The target is a pyridoxamine 5'-phosphate oxidase family protein from Actinomycetota.

Target sequence: MATWRDFENEAPELAAAVKRRFQQHESHVLATLRADGAPRVSGSEVAFHGPDLTFGSMPDARKAHDLQRDGRCAIHAHPAPDGDAKVSGTAVELTDPAAREAAGADPADDSHAFRLDLTDAVLTSVDQEQELLIVELWRPGHGVHVTKRH

Starting binder sequence: SEERPQEMVERILSGEYSATLESVAAEVREEIAAARARGDPIDRELIRKIAREPLAYYFEDLFFFLGFTNKESTRIMREVLDRFLEEFLGR

In silico complex, binder last:
Amino acid sequence: MATWRDFENEAPELAAAVKRRFQQHESHVLATLRADGAPRVSGSEVAFHGPDLTFGSMPDARKAHDLQRDGRCAIHAHPAPDGDAKVSGTAVELTDPAAREAAGADPADDSHAFRLDLTDAVLTSVDQEQELLIVELWRPGHGVHVTKRH
Amino acid sequence: SEERPQEMVERILSGEYSATLESVAAEVREEIAAARARGDPIDRELIRKIAREPLAYYFEDLFFFLGFTNKESTRIMREVLDRFLEEFLGR
Repeated sequence: MATWRDFENEAPELAAAVKRRFQQHESHVLATLRADGAPRVSGSEVAFHGPDLTFGSMPDARKAHDLQRDGRCAIHAHPAPDGDAKVSGTAVELTDPAAREAAGADPADDSHAFRLDLTDAVLTSVDQEQELLIVELWRPGHGVHVTKRH
Repeated sequence: SEERPQEMVERILSGEYSATLESVAAEVREEIAAARARGDPIDRELIRKIAREPLAYYFEDLFFFLGFTNKESTRIMREVLDRFLEEFLGR
């Protein structure tokens, strides 16, 4: 698993493109696991603070309880016609007040704050001149794998 | 805008969601009765904790659908919870 900074260091151009997709919209889709292992999808914002991709939840939301039980998750950036971005990994709840504040949480409330420890990132894009769908996959320590389809 | 969160609070606490709030109040009363039967001390903070989860469950998806940020949703729920305890549970 890797931090967002590790991703930036290993694949700077891909990390920048993925970050740009997340920053173009405020709301994204978060996938979490229910207690019985069934999937849940929820809305989520994403932020970038220091070395970390972070996100939050209002107190006692079901997605927050899912992540506290089993941090495995994925975040799909808001879909766009010209491509998609997604990240997967393990959410780690930030409970230390200094860590919460550094991640942008309001110290005056009991909302949840998480960082994502990444297992992979995917960017899908379109090269219209060449009429190609381009899929780029990054995994920590494995570089970037590129697939192109006509 | 800043008026959207306050408008949402008033909308939730009006008649539009009263059946939902009465359903949550019934669930909370059942949980309070169970806690009392176990011998747990019943105070406002316990009741607030009991009520927060079912309220979040019902309104979490609505707030996302209406485009509220996490910070806005947290603010709305804090005010709704305090008013819910007072108006629906007498606390």

All structures and binding effects here are computed rather than measured, and may be mistaken.

## Trial 1: positions 53 and 57

With Glu53Val and Tyr57Ala in binder helix 3, the predicted hold on the target is firmer than the starting design's. Glu53 hydrogen-bonds to target His65, whereas valine rests against target Asp60. Alanine gives up most of the tyrosine's contact with target Arg62. Removing an acid near Asp60 may help, but neither replacement is tested alone. The pair carries forward as the incumbent, the design on which subsequent replacements are made.

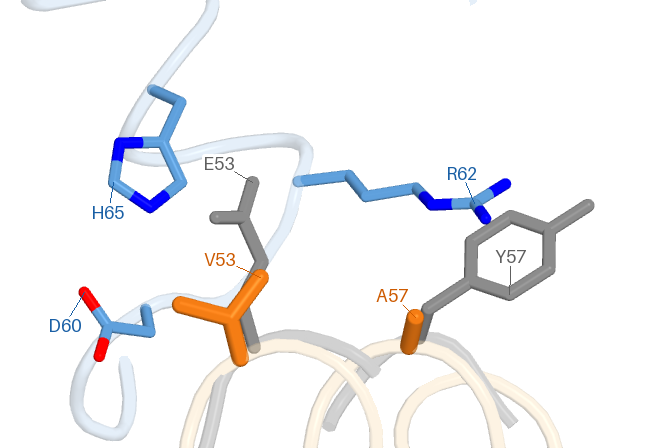
Glu53Val and Tyr57Ala, with old side chains gray, new ones orange, and target Asp60, Arg62 and His65 blue. The close-ups each come from a single predicted structure, whose polar contacts are dashed; the text counts only contacts that most of the models share.

## Trial 2: position 64

Predicted affinity after Phe64Asn, in helix 3, is essentially unchanged, and the incumbent stays. Both side chains lie against Gly43 in a target strand, so a small amide can apparently stand in for the ring.

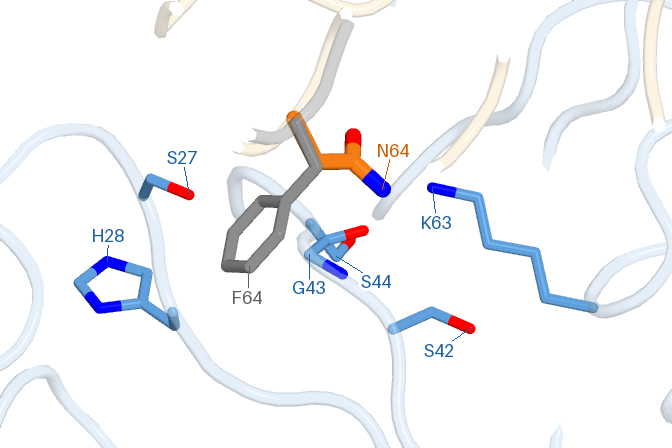
Phe64Asn beside target Ser42, Gly43 and Ser44.

## Trial 3: positions 56 and 64

With Ala56Gly and Phe64Trp, the binder is expected to underperform the incumbent. Tryptophan keeps the contact with target Gly43, reaches Val29 and Ser42, and hydrogen-bonds to Ser27. Binder positions 56 and 53, however, both lose their packing against target Asp60. Glycine can loosen a helix, but this trial cannot separate the two effects.

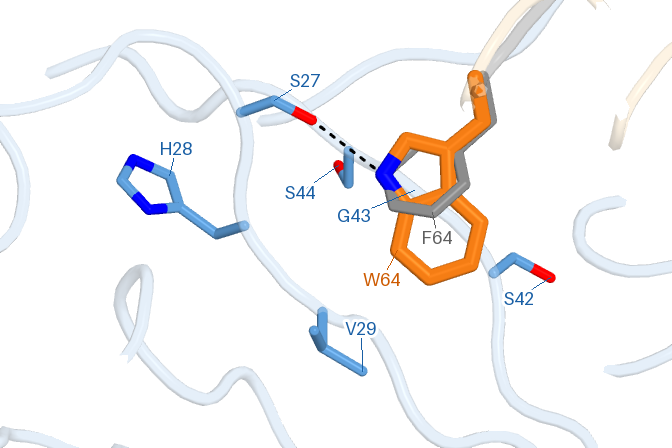
Phe64Trp with target Ser27, Val29, Ser42 and Gly43.

## Trial 4: position 64

The Phe64Lys variant's modelled hold is neither firmer nor looser than that of the incumbent, which is retained. Lysine still covers target Gly43 and adds a salt bridge to target Glu45. The cost of desolvating and ordering a flexible, charged side chain may cancel that gain.

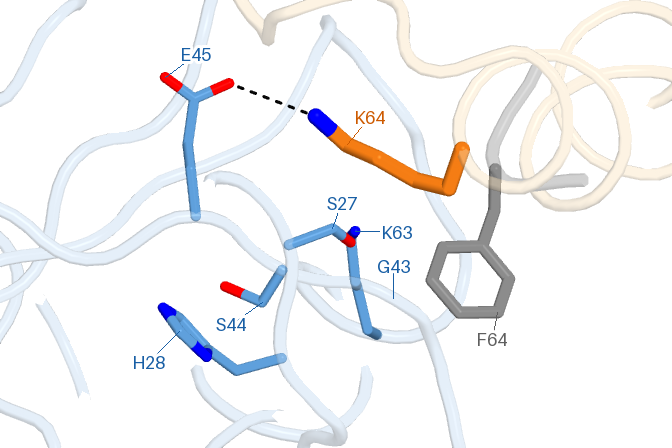
Phe64Lys near target Gly43 and Glu45.

## Trial 5: positions 59 and 73

Phe59Val in helix 3 and Ser73Glu in helix 4 together reduce computed affinity. Position 59 only grazes target Met58 either way. Glutamate keeps serine's contact with that methionine and gains a salt bridge to target Lys63. Lost bulk within the binder or a charge beside Met58 could be responsible; the contacts do not settle it.

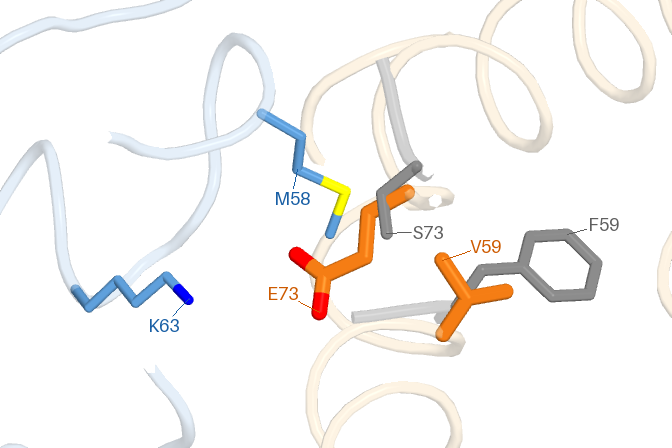
Ser73Glu and Phe59Val with target Met58 and Lys63.

## Trial 6: positions 52 and 56

Carrying Arg52Val and Ala56Pro, the binder is predicted to fall far short of the incumbent. It can no longer be placed reliably on the target. In the incumbent, Arg52 forms salt bridges with target Asp60 and Asp110, and Ala56 touches that same Asp60. Valine removes the charge and proline probably distorts helix 3, so either could account for the loss.

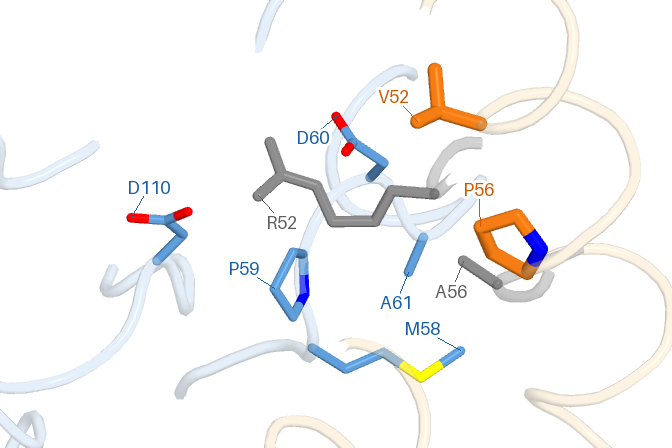
Arg52Val and Ala56Pro near target Pro59, Asp60 and Asp110.

## Trial 7: position 78

Against the incumbent, Arg78Tyr in helix 4 gives a looser predicted hold. Arginine's salt bridge to target Asp106 gives way to packing against target Pro59 and Asp110, with a hydrogen bond to the latter. This acidic stretch seems to prefer a positive charge to an aromatic ring.

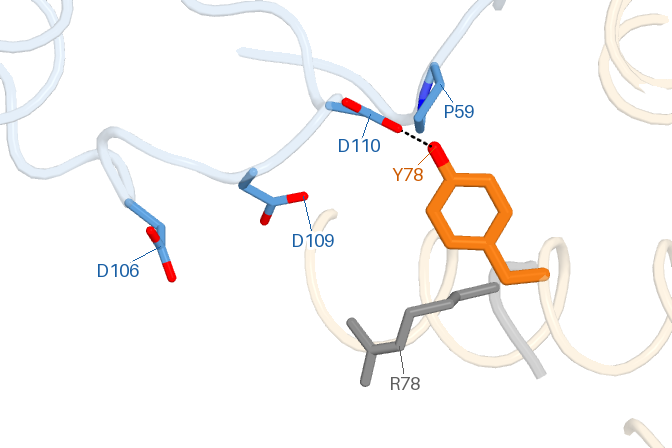
Arg78Tyr among target Pro59, Asp106, Asp109 and Asp110.

## Trial 8: positions 57 and 70

After Ala57Asp and Asn70Leu, modelled affinity is reduced. Aspartate gains a salt bridge to target Arg62. In helix 4, leucine still lies against target Gly56 and Ser57, but asparagine's hydrogen bonds to the backbone of target Ser57 and Met58 disappear, as does its main-chain bond to target Glu45. That lost network is a plausible cause, though it is not isolated.

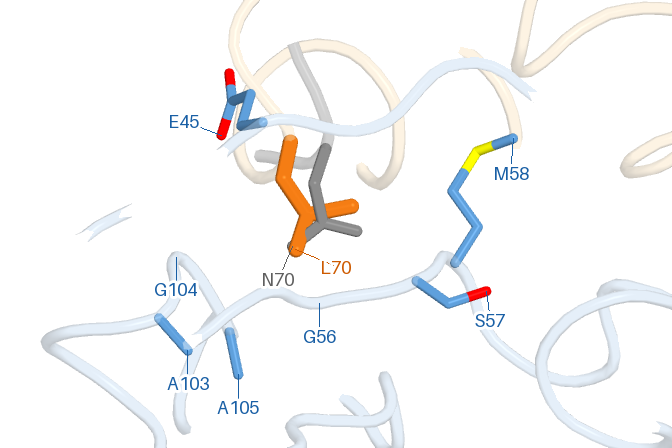
Asn70Leu with target Glu45, Gly56, Ser57 and Met58.

## Trial 9: position 74

With Thr74Ser in helix 4, the binder is expected to trail the incumbent. Threonine sits against target Pro59, while serine instead touches target Met58 and hydrogen-bonds to target Ser111. The extra methyl group's fit against proline may be worth more than the new polar contact.

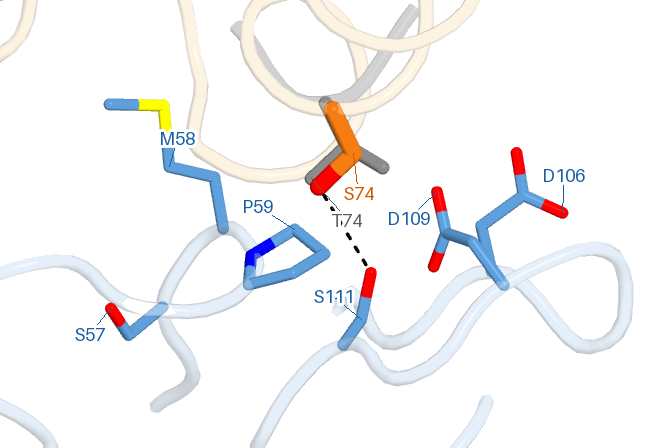
Thr74Ser beside target Met58, Pro59 and Ser111.

## Trial 10: position 14

Ser14Gly, in helix 1, gives a firmer computed hold than the incumbent's and carries forward. Neither residue makes a lasting contact with the target. Elsewhere, binder Lys49 gains a salt bridge to target Asp60 and binder Ala57 settles against target Arg62, while binder Arg52 packs less against target Asp110. The benefit is presumably indirect, perhaps through an adjustment of the helices.

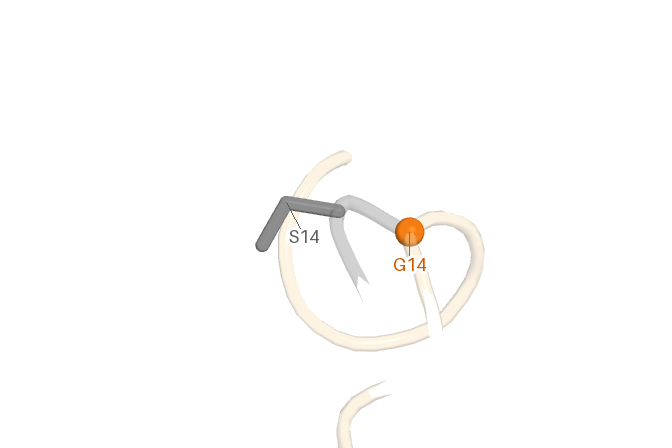
Ser14Gly, with no target residue near enough to draw.

## Trial 11: position 63

Predicted affinity after Phe63Gln, in helix 3, is sharply reduced. The phenylalanine lies against target Met58, and with glutamine no trustworthy bound arrangement emerges. Aromatic rings pair well with methionine, so the polar amide probably removes a hydrophobic anchor.

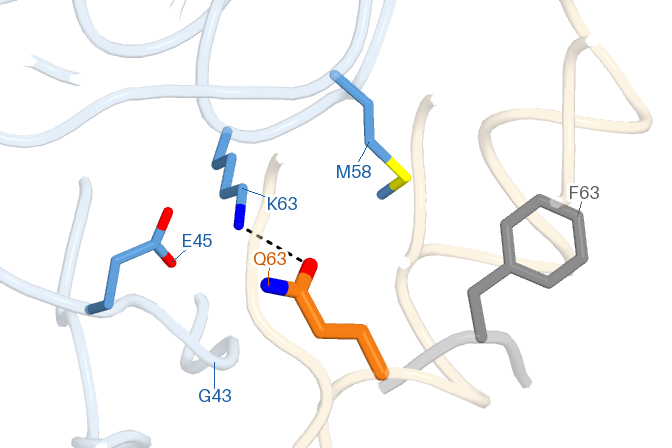
Phe63Gln near target Gly43, Met58 and Lys63.

## Trial 12: position 53

With Val53Asp included, the binder is predicted to underperform the incumbent by a wide margin. Valine touches target Asp60, whereas the aspartate variant has no dependable docking position. Repulsion between neighboring carboxylates is a likely reason, consistent with the gain in the trial that removes binder Glu53.

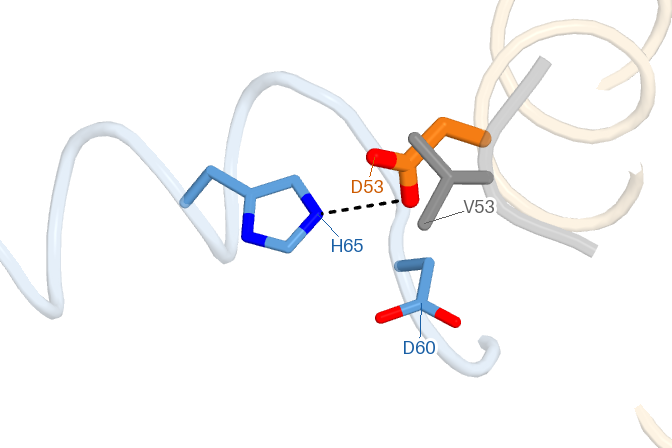
Val53Asp with target Asp60 and His65.

## Trial 13: position 60

The Glu60Ser variant's modelled hold is looser than the incumbent's. From helix 3, glutamate hydrogen-bonds to the backbone of target Arg62 and Lys63, at the start of a helix, where a carboxylate is well suited. Serine touches target Met58 and Ala61 but seems too short to make those bonds.

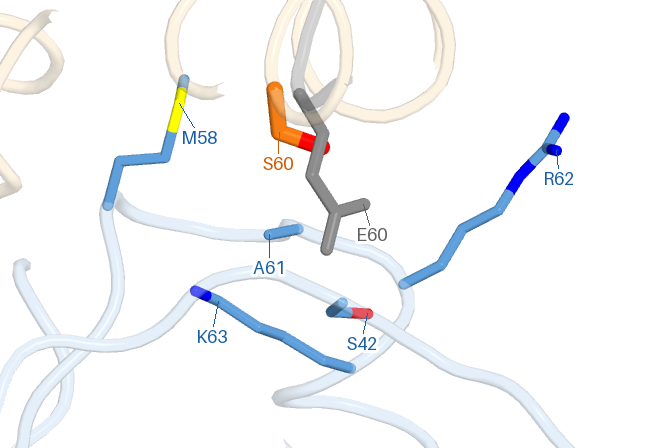
Glu60Ser beside target Met58, Ala61, Arg62 and Lys63.

## Trial 14: position 52

Arg52Ser lowers computed affinity. Serine hydrogen-bonds to target Asp60, but gives up arginine's salt bridges to target Asp60 and Asp110 and its contact with target Pro59. Spanning the two acidic loops appears to take both length and positive charge, which valine also lacks.

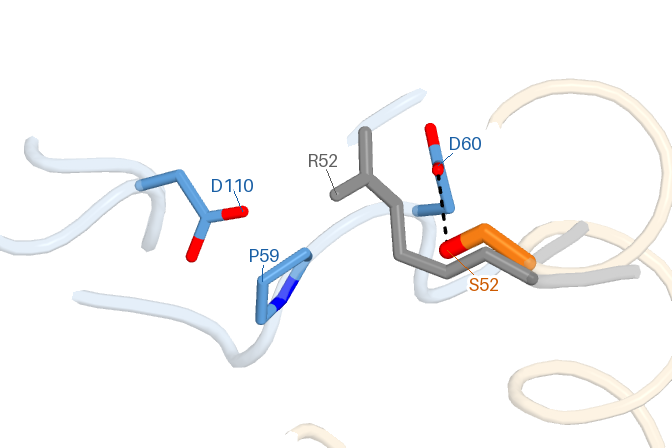
Arg52Ser with target Pro59, Asp60 and Asp110.

## Trial 15: position 64

With Phe64Leu, the binder is expected to lag far behind the incumbent. Contact shifts from target Gly43 to Ser42, and binder Lys49 loses target Asp60, although binder Glu60 and Asp61 gain salt bridges to target Arg62. Asparagine and lysine both keep the Gly43 contact, so covering it may matter more than hydrophobicity, but the size of the drop is hard to explain.

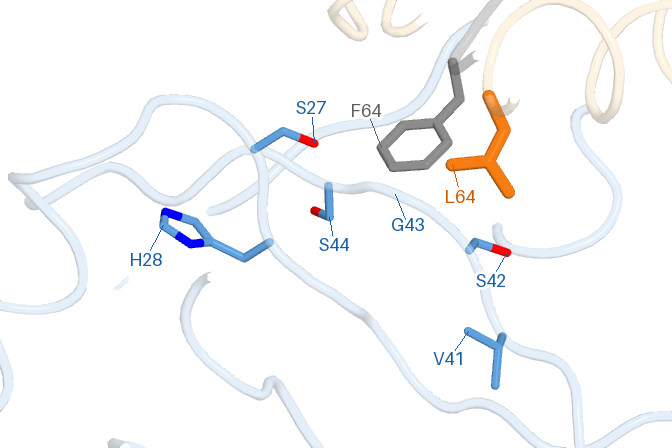
Phe64Leu near target Val41, Ser42 and Gly43.

## Trial 16: position 64

Phe64Trp on its own gives a firmer predicted hold than the incumbent's and carries forward. The indole keeps target Gly43 covered, extends over target Val29 and Ser42, and hydrogen-bonds to target Ser27. A broad, flat ring with an NH donor seems to suit this patch. That points to Ala56Gly as the liability in trial 3, although the background now also includes Ser14Gly.

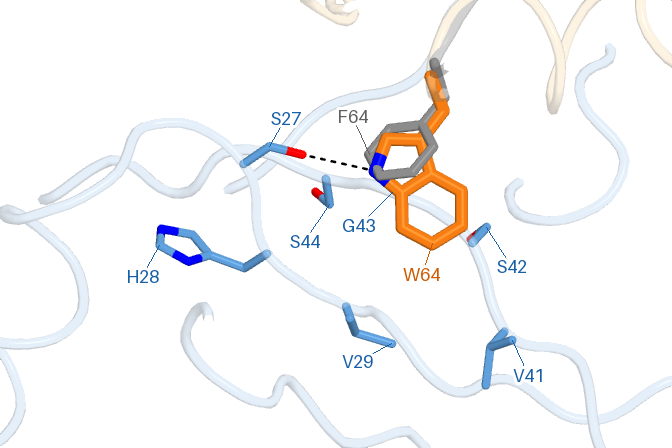
Phe64Trp among target Ser27, Val29, Ser42 and Gly43.

## Trial 17: position 6

Modelled affinity after Gln6Ala is about the same, so the incumbent stands. Neither side chain at this helix 1 position engages the target consistently.

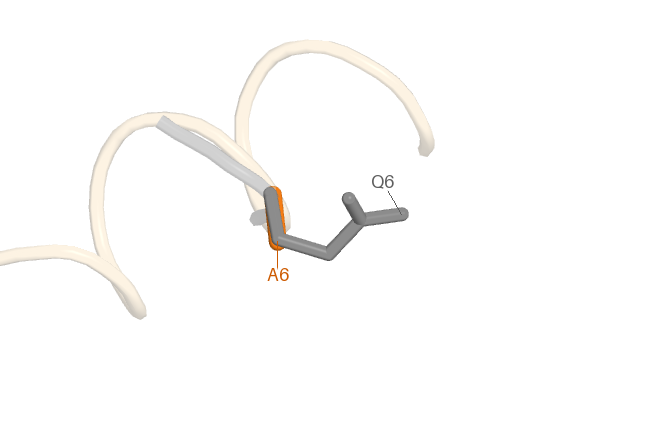
Gln6Ala, with no target residue close enough to show.

## Trial 18: position 24

With Val24Ala in helix 2, the binder is predicted to bind less well than the incumbent. Neither residue has a persistent target contact, yet binder Lys49 loses its salt bridge to target Asp60, while binder Met77 meets target Met58. The smaller side chain may alter the packing that supports the binding helices.

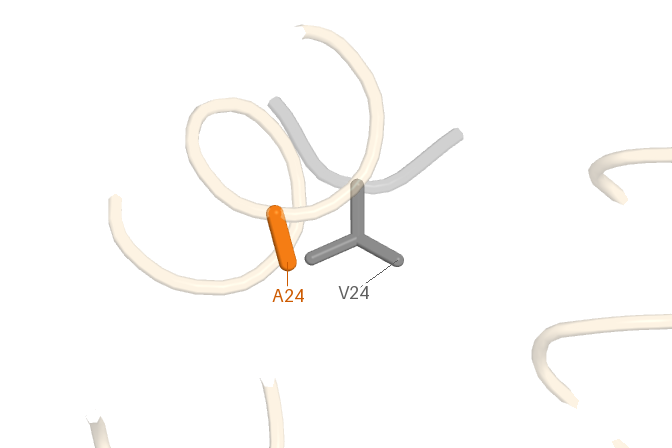
Val24Ala, with no target residue within drawing range.

## The resulting design

The best design overall comes from trial 16 and combines Ser14Gly, Glu53Val, Tyr57Ala and Phe64Trp. It is predicted to bind far better than the starting design, with a confidently modelled interface.

Final binder sequence: SEERPQEMVERILGGEYSATLESVAAEVREEIAAARARGDPIDRELIRKIARVPLAAYFEDLFWFLGFTNKESTRIMREVLDRFLEEFLGR

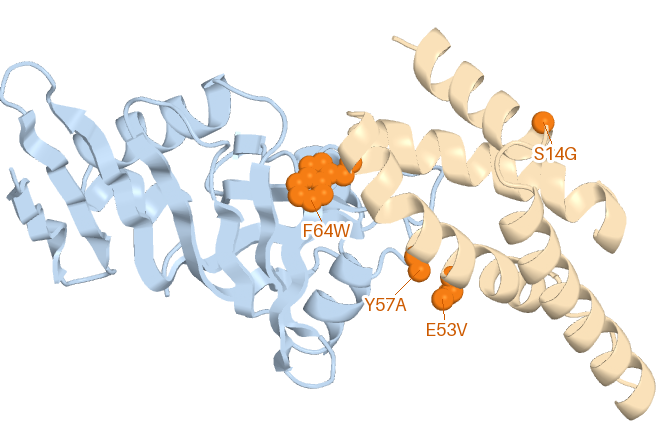
The final complex, with the target pale blue, the binder pale orange, and side chains that differ from the start as orange spheres.

## What the target wants

The predictions favor an interface carried by binder helices 3 and 4, with positive charges facing the target's acidic loops. Binder Lys49 and Arg52 meet target Asp60, Arg52 also reaches target Asp110, and binder Arg78 pairs with target Asp109 in the final model. Next to target Asp60, they favor compact nonpolar residues, as in binder Val53 and Ala56.

Around the target's Met58 and Pro59, the preferred binder residues are an aromatic Phe63 and a methyl-bearing Thr74. Hydrogen bonds to the target backbone come from binder Glu60 and Asn70, though the evidence for Asn70 rests on a paired replacement. At binder position 64, tryptophan does best, covering target Gly43 while bonding to target Ser27.

The predictions argue against an acid at binder position 53, glutamine at 63, leucine at 64, tyrosine at 78, serine at 52, 60 or 74, and probably helix breakers at 56. An added salt bridge does not guarantee a predicted gain. Positions away from the interface count too, with glycine favored over serine at 14 and valine over alanine at 24.